# Side-chain requirements of a minibinder against a Leuconostoc DUF3892 protein

A protein surface that mixes hydrophobic and charged groups poses an awkward problem: a binder must cover the former without stripping water from the latter and leaving them unpaired. The site examined here, on a DUF3892 domain-containing protein from Leuconostoc, was of this kind, with aliphatic and aromatic side chains set among carboxylates and lysine. All structures and binding outcomes described below were predicted by computation, and none was measured in an assay.

Target sequence: MNKERVLIIKLSEIKNETGWLKDRVSGAWRINLDTIIKKNITHVVAMYQQKVVDDYSLGDEAGYHLTGDDAGRVWFDLVEYEGNSPLKGKRFDYKTANPATTKDLQELLEIEVK

Starting binder, 76 residues: SPEIEAKIRALWKKYKDRLPGISEDNFAGIIYAVMGRMPEVRSREELLEVAEEVLRFFGKKRGVEEIAEAVLEVLQ

Computed backbone of the complex, before any changes:
Amino acid sequence: MNKERVLIIKLSEIKNETGWLKDRVSGAWRINLDTIIKKNITHVVAMYQQKVVDDYSLGDEAGYHLTGDDAGRVWFDLVEYEGNSPLKGKRFDYKTANPATTKDLQELLEIEVK
Amino acid sequence: SPEIEAKIRALWKKYKDRLPGISEDNFAGIIYAVMGRMPEVRSREELLEVAEEVLRFFGKKRGVEEIAEAVLEVLQ
């Protein structure tokens, strides 16, 4: 069985504006794009206070900012997550200093807070 | 790094007219991703395969040869 790996975006805040969450998750982040592509990562989750508040699939567009305040950071397009999410609405004992990280789906599920 | 970013900006100016549908941000992301996958080029055929895979991730179907050429120029 192929391992699925998830891109996890930890947020320090959430705002009530329509579309804010999706826009914030889409960038800009310090991420190794070669890792995303090499590990065939397509599943992106927004995590706030240890809870997956929403998730997405990567869309068809991405880019690397060469200049400006976001230089060195990646943006990517997001679409609705296809199918039934195994993560959305659940809490995980997942603590990292880096706000943009990846983890094996199976390993993440093993640290769910029930 | 600033040096590689400056090279990428110069290469974008060189290749942009041959890369319709690819933005400068796309180009930069593509170059970095190919370099991360293939920091030393072992064969032209492997480089083209990696470039095509990366372009597909960015939703692009053309420009494989141009990307491969640009990566070789960055690595020199």

The target offered a helical stretch bearing L33, D34, I36, I37 and K38, strands bearing A62, Y64 and W75, and loops bearing L58, D60, E61 and L66. Each mutant of the helical binder was made from, and compared with, the best design up to that point, called the parent.

## 1. N26Q

Binder N26, in helix 2, formed hydrogen bonds with target E61 and the backbone of A62. With glutamine in its place, the mutant was predicted to bind worse and was set aside. It could not be placed reliably on the target. The extra methylene may have put the amide out of register with its partners in this parent.

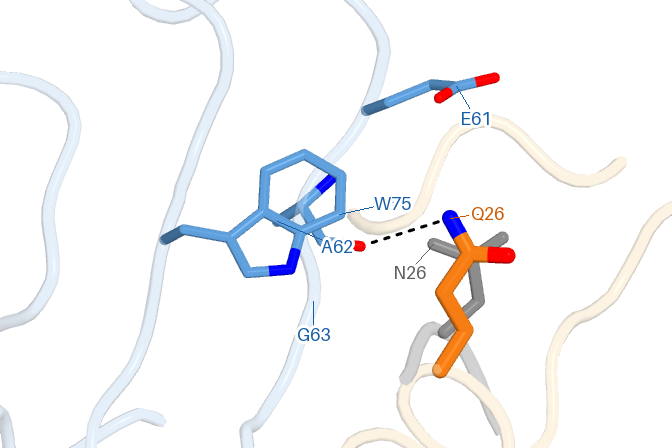
N26Q, with the old side chain in gray, the new one in orange, and target E61, A62, G63 and W75 in blue. Here and below, any dashes link polar atoms that lie close in one sampled model; the text follows the consensus of the predictions, so the two can differ.

## 2. I4V

I4, in the binder's first helix, had no lasting contact with the target. Shortening it to valine left predicted binding about the same, and the parent was retained. V4 also stayed clear of the interface, so the missing carbon probably mattered little.

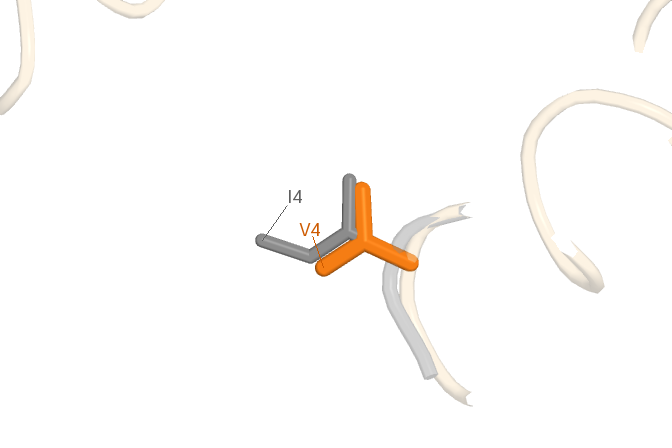
I4V, with no target residue near enough to be drawn.

## 3. P2A

Alanine replaced binder P2, which lay at the start of helix 1 and did not engage the target. The prediction was essentially unchanged, and the change was not kept. A2 found no partner either, and the rigid proline ring appeared dispensable here.

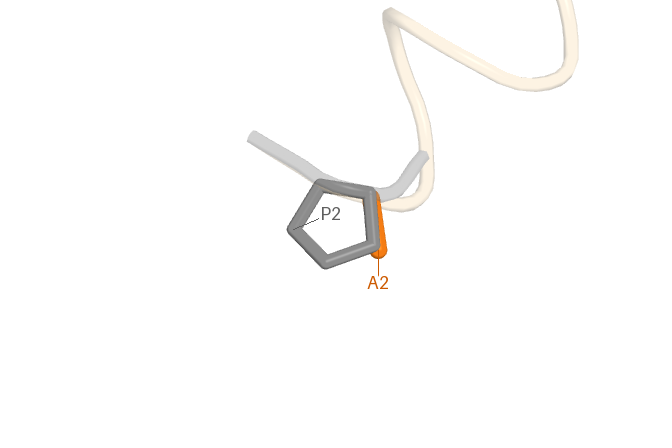
P2A, with no target residue within drawing distance.

## 4. A28L+K60Y

In helix 2, binder A28 rested against target Y64 and L66, while K60, in a binder loop, formed a salt bridge with target E61. The double mutant was predicted to bind far worse and was discarded. No dependable model of its complex emerged. Leucine may have overfilled a space suited to a methyl group, and tyrosine could not supply the lysine's charge, but the two effects were not separated.

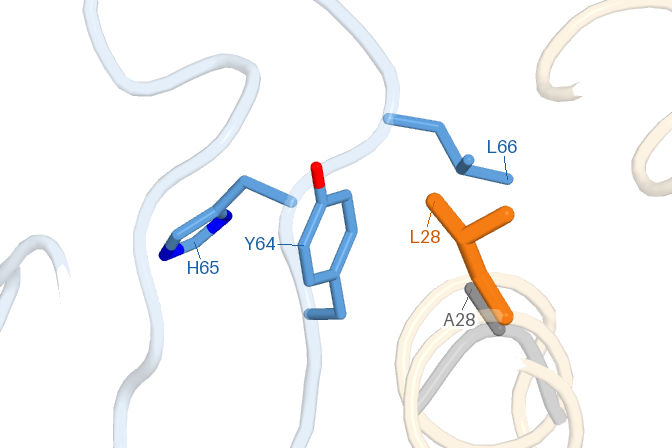
A28L, with the mutant laid onto the parent's pose beside target Y64, H65 and L66.

## 5. G36S+P39G

Binder G36, in helix 2, only grazed target D34, and P39, in the following loop, made no persistent contact. Changing both gave predicted binding comparable to that of the parent, which stayed in place. S36 now lay against target D34, and binder E40 gained a salt bridge with target K38. These additions brought no evident benefit, perhaps because a more flexible loop offset them.

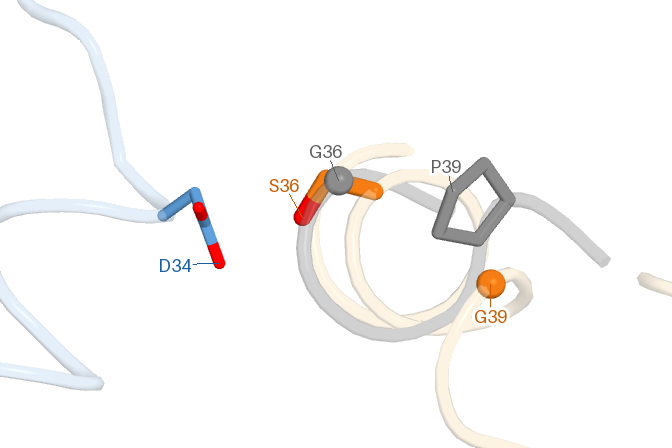
G36S+P39G, shown with target D34.

## 6. A33E

Glutamate replaced binder A33, a helix 2 residue in glancing contact with target L33, D34 and I37. This mutant was predicted to bind far worse and was dropped. Its position on the target was uncertain. A larger, negative side chain probably fitted poorly between aliphatic groups, where it would lose water and also face the like charge of D34.

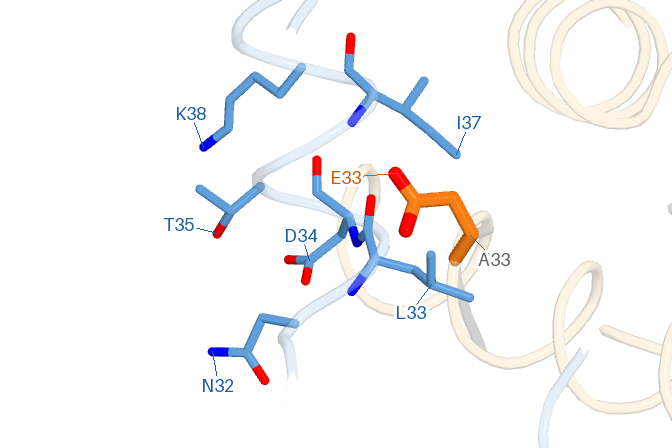
A33E, superimposed on the parent's pose with target N32, L33, D34, T35, I37 and K38.

## 7. I8V+F57K

Binder I8, in helix 1, touched target L66, and binder F57, in helix 3, nestled among target I36, I37 and L58. Far worse binding was predicted for the pair of changes, so neither was kept. No reliable bound arrangement was found. Putting a charged lysine into an aliphatic patch seemed the likelier cause, although the shorter valine could also have contributed.

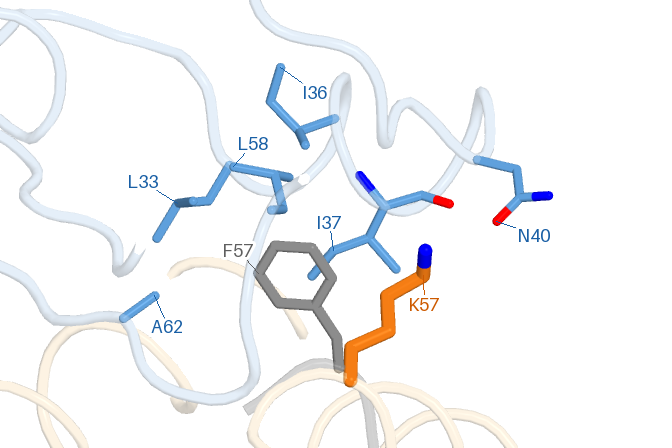
F57K, overlaid on the parent's pose with target L33, I36, I37, N40, L58 and A62.

## 8. G36K+K60R

In the parent, helix 2 residue G36 lightly brushed target D34, and loop residue K60 paired with target E61. The mutant was predicted to bind far worse and was not pursued. Its contacts could not be assigned with confidence. Both new side chains were positive and near target carboxylates, so charge offered no obvious explanation. Lysine may have been too large where serine had been tolerated, or arginine may have paired differently.

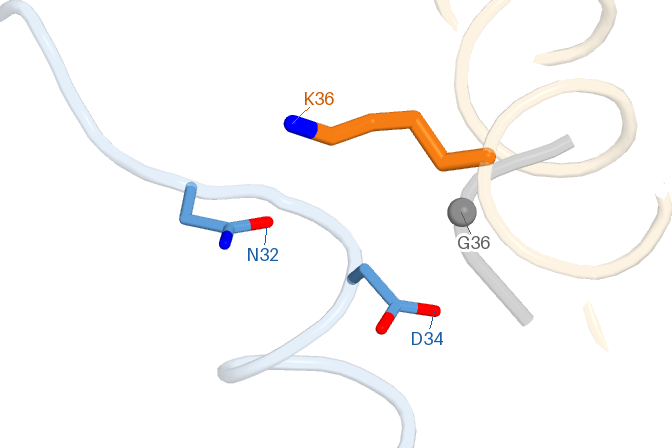
G36K, shown with target N32 and D34.

## 9. D25K+F58Y

Binder D25, in helix 2, shared a main-chain hydrogen bond with target Y64, and it both lay against and hydrogen-bonded to target W75. Binder F58, in helix 3, covered target A62. Together the replacements were predicted to make binding far worse, and the parent stood. The complex was poorly defined. Charge reversal may have disrupted the W75 interaction, or the tyrosine hydroxyl may have been buried without a partner.

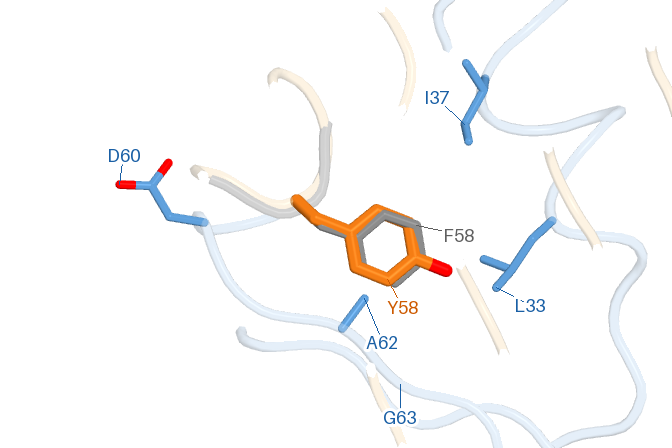
F58Y, laid onto the parent's pose with target L33, I37, D60, A62 and G63.

## 10. F57I

Here binder F57, whose ring met target I36, I37 and L58, became isoleucine. The mutant was predicted to bind worse and was rejected. It adopted no trustworthy pose. Hydrophobicity alone was apparently insufficient, since a shorter, β-branched side chain would probably span this patch less fully than a phenyl ring.

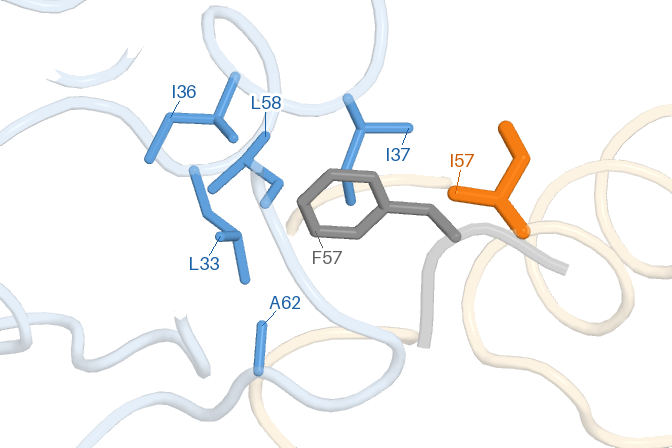
F57I, shown with target L33, I36, I37, L58 and A62.

## 11. E5Q+R9E

Both changes lay in binder helix 1, where E5 leaned on target L66 and R9 skimmed target L66 and T67. Worse binding was predicted, and the parent was kept. Without a well-defined complex, the cause remained open. E5 and R9 were about one helical turn apart, so the changes may have removed a charge pair that steadied the helix beside L66.

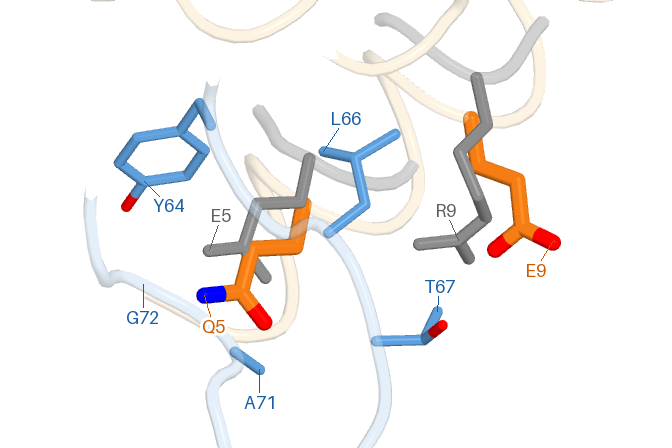
E5Q+R9E, shown with target Y64, L66, T67, A71 and G72.

## 12. G36K+F57M

Lysine again replaced binder G36, at the fringe of target D34, while methionine replaced binder F57 against target I36, I37 and L58. This combination was predicted to bind far worse and was abandoned. No credible placement was obtained. Both mutants containing K36 had now fared badly, which cast suspicion on it, but it was never tested alone, and loss of the phenyl ring was also a plausible cause.

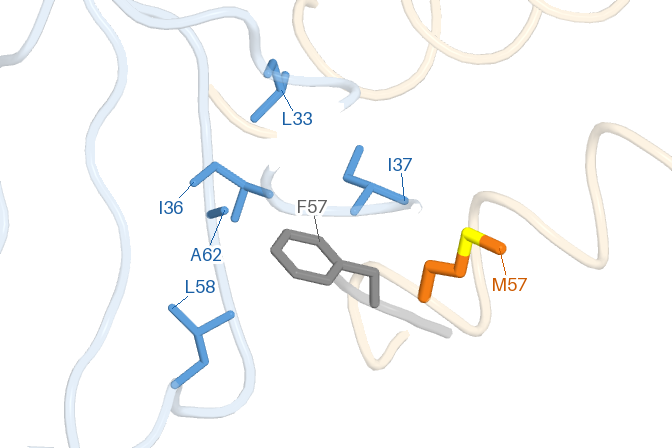
F57M, shown with target L33, I36, I37, L58 and A62.

## 13. N26Q+R37M

Two positions in binder helix 2 were changed: N26, hydrogen-bonded to target E61 and the A62 backbone, and R37, which rested on target D34. The mutant was predicted to bind better and became the parent.

Q26 preserved the asparagine's hydrogen bonds, while M37 reached across target D34, I37 and K38. Binder R9 and A33 settled against target L66 and L33, respectively, and binder I8 drew away from L66. Binder D25 exchanged its hydrogen bonds to target Y64 and W75 for a bond to the L66 backbone. Because N26Q alone had been unfavorable, the comparison pointed to R37M, at least alongside Q26. Methionine probably covered target I37 while removing a positive charge from the vicinity of K38.

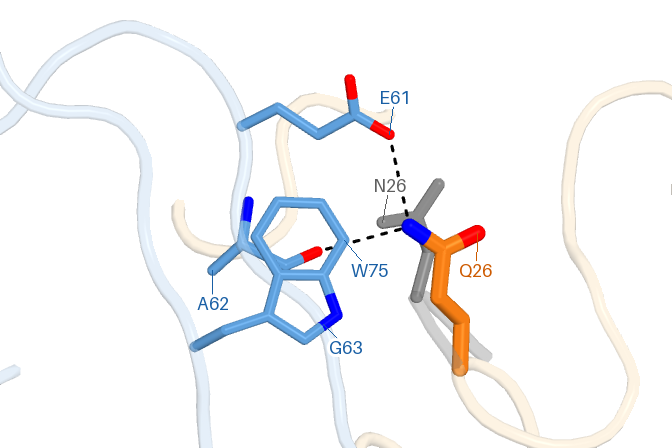
N26Q, shown with target E61, A62, G63 and W75.

## 14. Y32M

Binder Y32, in the middle of helix 2, lay against target Y64. With methionine there, the design was predicted to bind better, and the change was carried forward.

M32 maintained the contact with Y64. Binder E5 now touched and hydrogen-bonded to that same tyrosine, and binder I8 returned to target L66. The hydrogen bonds from binder D25 and Q26 to the target backbone at L66 and A62 were lost, as was the contact of binder A33 with target L33. The slimmer, more flexible methionine may have given helix 1 room to close on Y64.

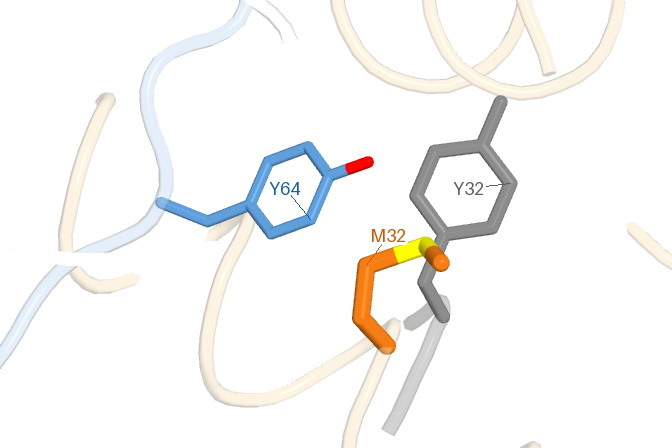
Y32M, shown with target Y64.

## 15. I4V+W12Y

Neither I4 nor W12, both in binder helix 1, contacted the target consistently. The mutant was predicted to bind about as well as the parent and did not replace it. V4 and Y12 likewise remained outside the interface, suggesting that both positions tolerated a somewhat smaller side chain of similar character.

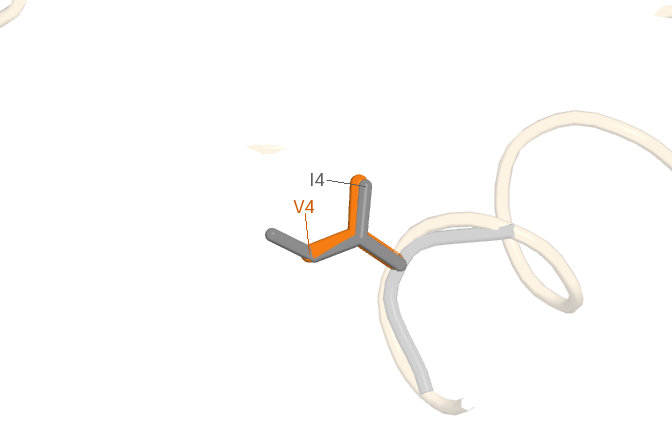
I4V, with no target residue close enough to appear.

## 16. A10E+E65K

This mutant added a charge at binder A10, in helix 1, and reversed one at binder E65, in helix 4. Neither residue had a steady partner on the target. Predicted binding stayed roughly level, and the parent was retained. The new side chains formed no lasting target contacts, and their charges were presumably accommodated by solvent.

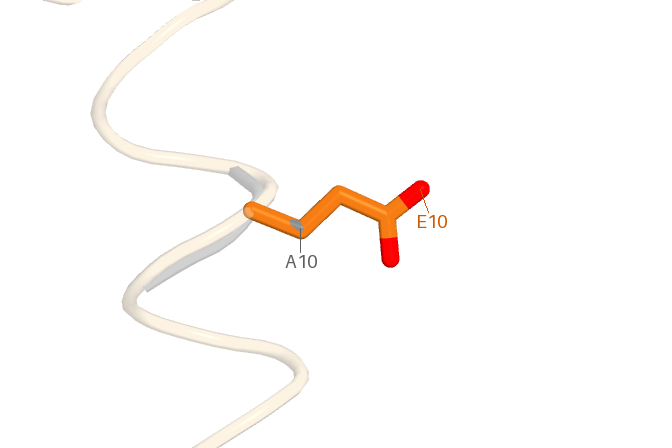
A10E, with no target residue in drawing range.

## 17. W12Y+S23P

Binder W12, in helix 1, and S23, in the loop leading into helix 2, both lacked stable contacts with the target. The double mutant was predicted to bind better and took over as the parent.

Neither Y12 nor P23 engaged the target, and binder Q26 lost its hydrogen bond to target E61, so the contacts did not explain the gain. W12Y had made little difference alongside I4V, which hinted at a role for proline, perhaps in stiffening the approach to binder E24 and D25. S23P was not tested alone, however.

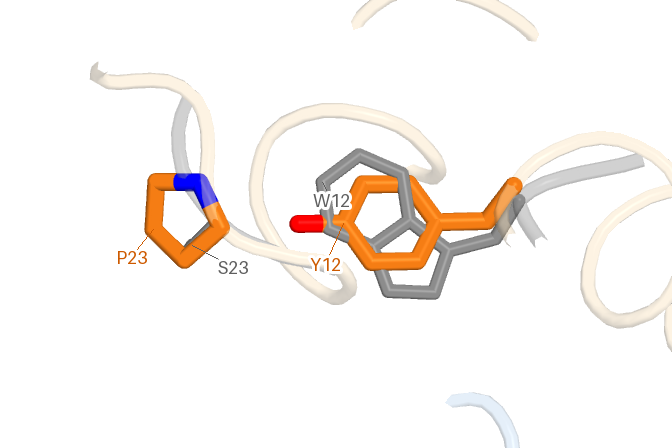
W12Y+S23P, with no target residue near enough to be drawn.

## 18. E5G+M37D

In helix 1, binder E5 hydrogen-bonded to target Y64 and lay along Y64 and L66. In helix 2, binder M37 spanned target D34, I37 and K38. The mutant was predicted to bind far worse, and both changes were discarded.

G5 retained only a faint contact with L66. D37 touched K38 and formed a salt bridge with it but no longer covered D34 or I37, and binder E53 and F57 lost contact with target I37 and I36, respectively. The new ion pair apparently could not repay the lost packing, though the cost could not be divided between the changes.

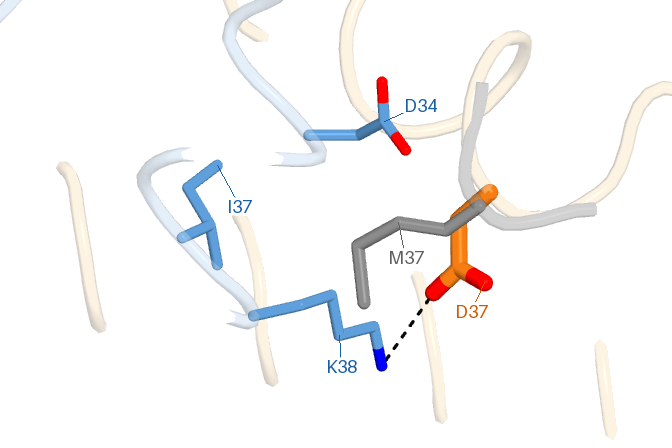
M37D, shown with target D34, I37 and K38.

## 19. D25A+A28Q

In this parent, binder D25 again had its main-chain hydrogen bond with target Y64, along with its hydrogen bond and close contact with W75. Binder A28, a turn further along helix 2, sat against target Y64 and L66. Far worse binding was predicted when both were replaced, and the parent remained. The mutant could not be positioned with confidence. Alanine lacked a side-chain acceptor for W75, and glutamine, like leucine earlier, may have been too bulky at position 28. Either could have accounted for the loss.

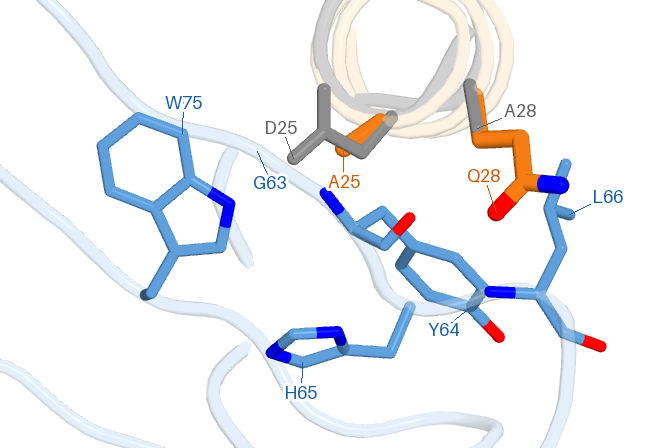
D25A+A28Q, laid onto the parent's pose with target G63, Y64, H65, L66 and W75.

## The resulting design and the preferences of the site

The best design overall was mutant 17, which carried W12Y+S23P+N26Q+Y32M+R37M. It was predicted to bind far better than the starting binder, and its interface was modelled with confidence.

Final sequence: SPEIEAKIRALYKKYKDRLPGIPEDQFAGIIMAVMGMMPEVRSREELLEVAEEVLRFFGKKRGVEEIAEAVLEVLQ

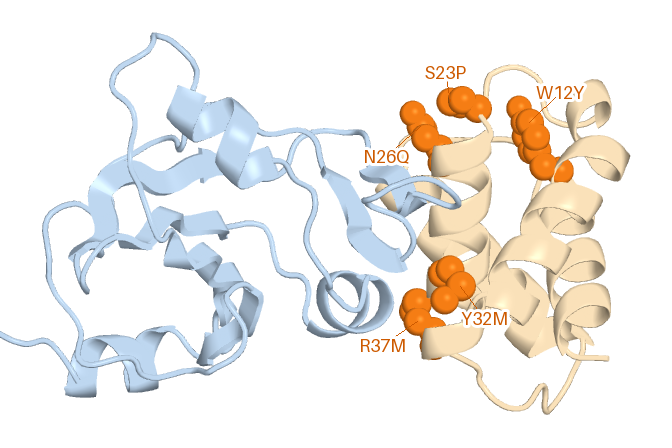
The whole final complex, with the target in pale blue, the binder in pale orange and the side chains that differ from the start as orange spheres.

The predictions favored a binder that covered two hydrophobic regions with closely fitting side chains. Around target I37, the interface was carried by binder M37, E53, V54 and F57, with F58 nearby on target A62. Position 57 did best with phenylalanine, and even isoleucine was a poorer substitute. At position 37, the favored designs carried a flexible, nonpolar methionine in preference to a charged residue.

Around target Y64, L66 and W75, the interface rested on binder E5, I8, R9, E24, D25, Q26, A28 and M32. Methionine was preferred to tyrosine at position 32. The predictions also supported keeping a small residue at 28 and hydrogen-bonding carboxylates at 5 and 25, although that evidence came from paired changes. Glutamine at 26, which finished against target W75, was favored only in company with M37. Outside the interface, Y12 and P23 were favored as a pair, while the other changes made little difference.

The predictions argued against glutamate at binder position 33 and, less directly, against lysine at 25, 36 or 57 and added bulk at 28. Neither mutant that gained a salt bridge to target K38 improved on its parent, so the computed preference was for close nonpolar packing, supported by hydrogen bonds to target Y64 and W75, over additional charge pairs.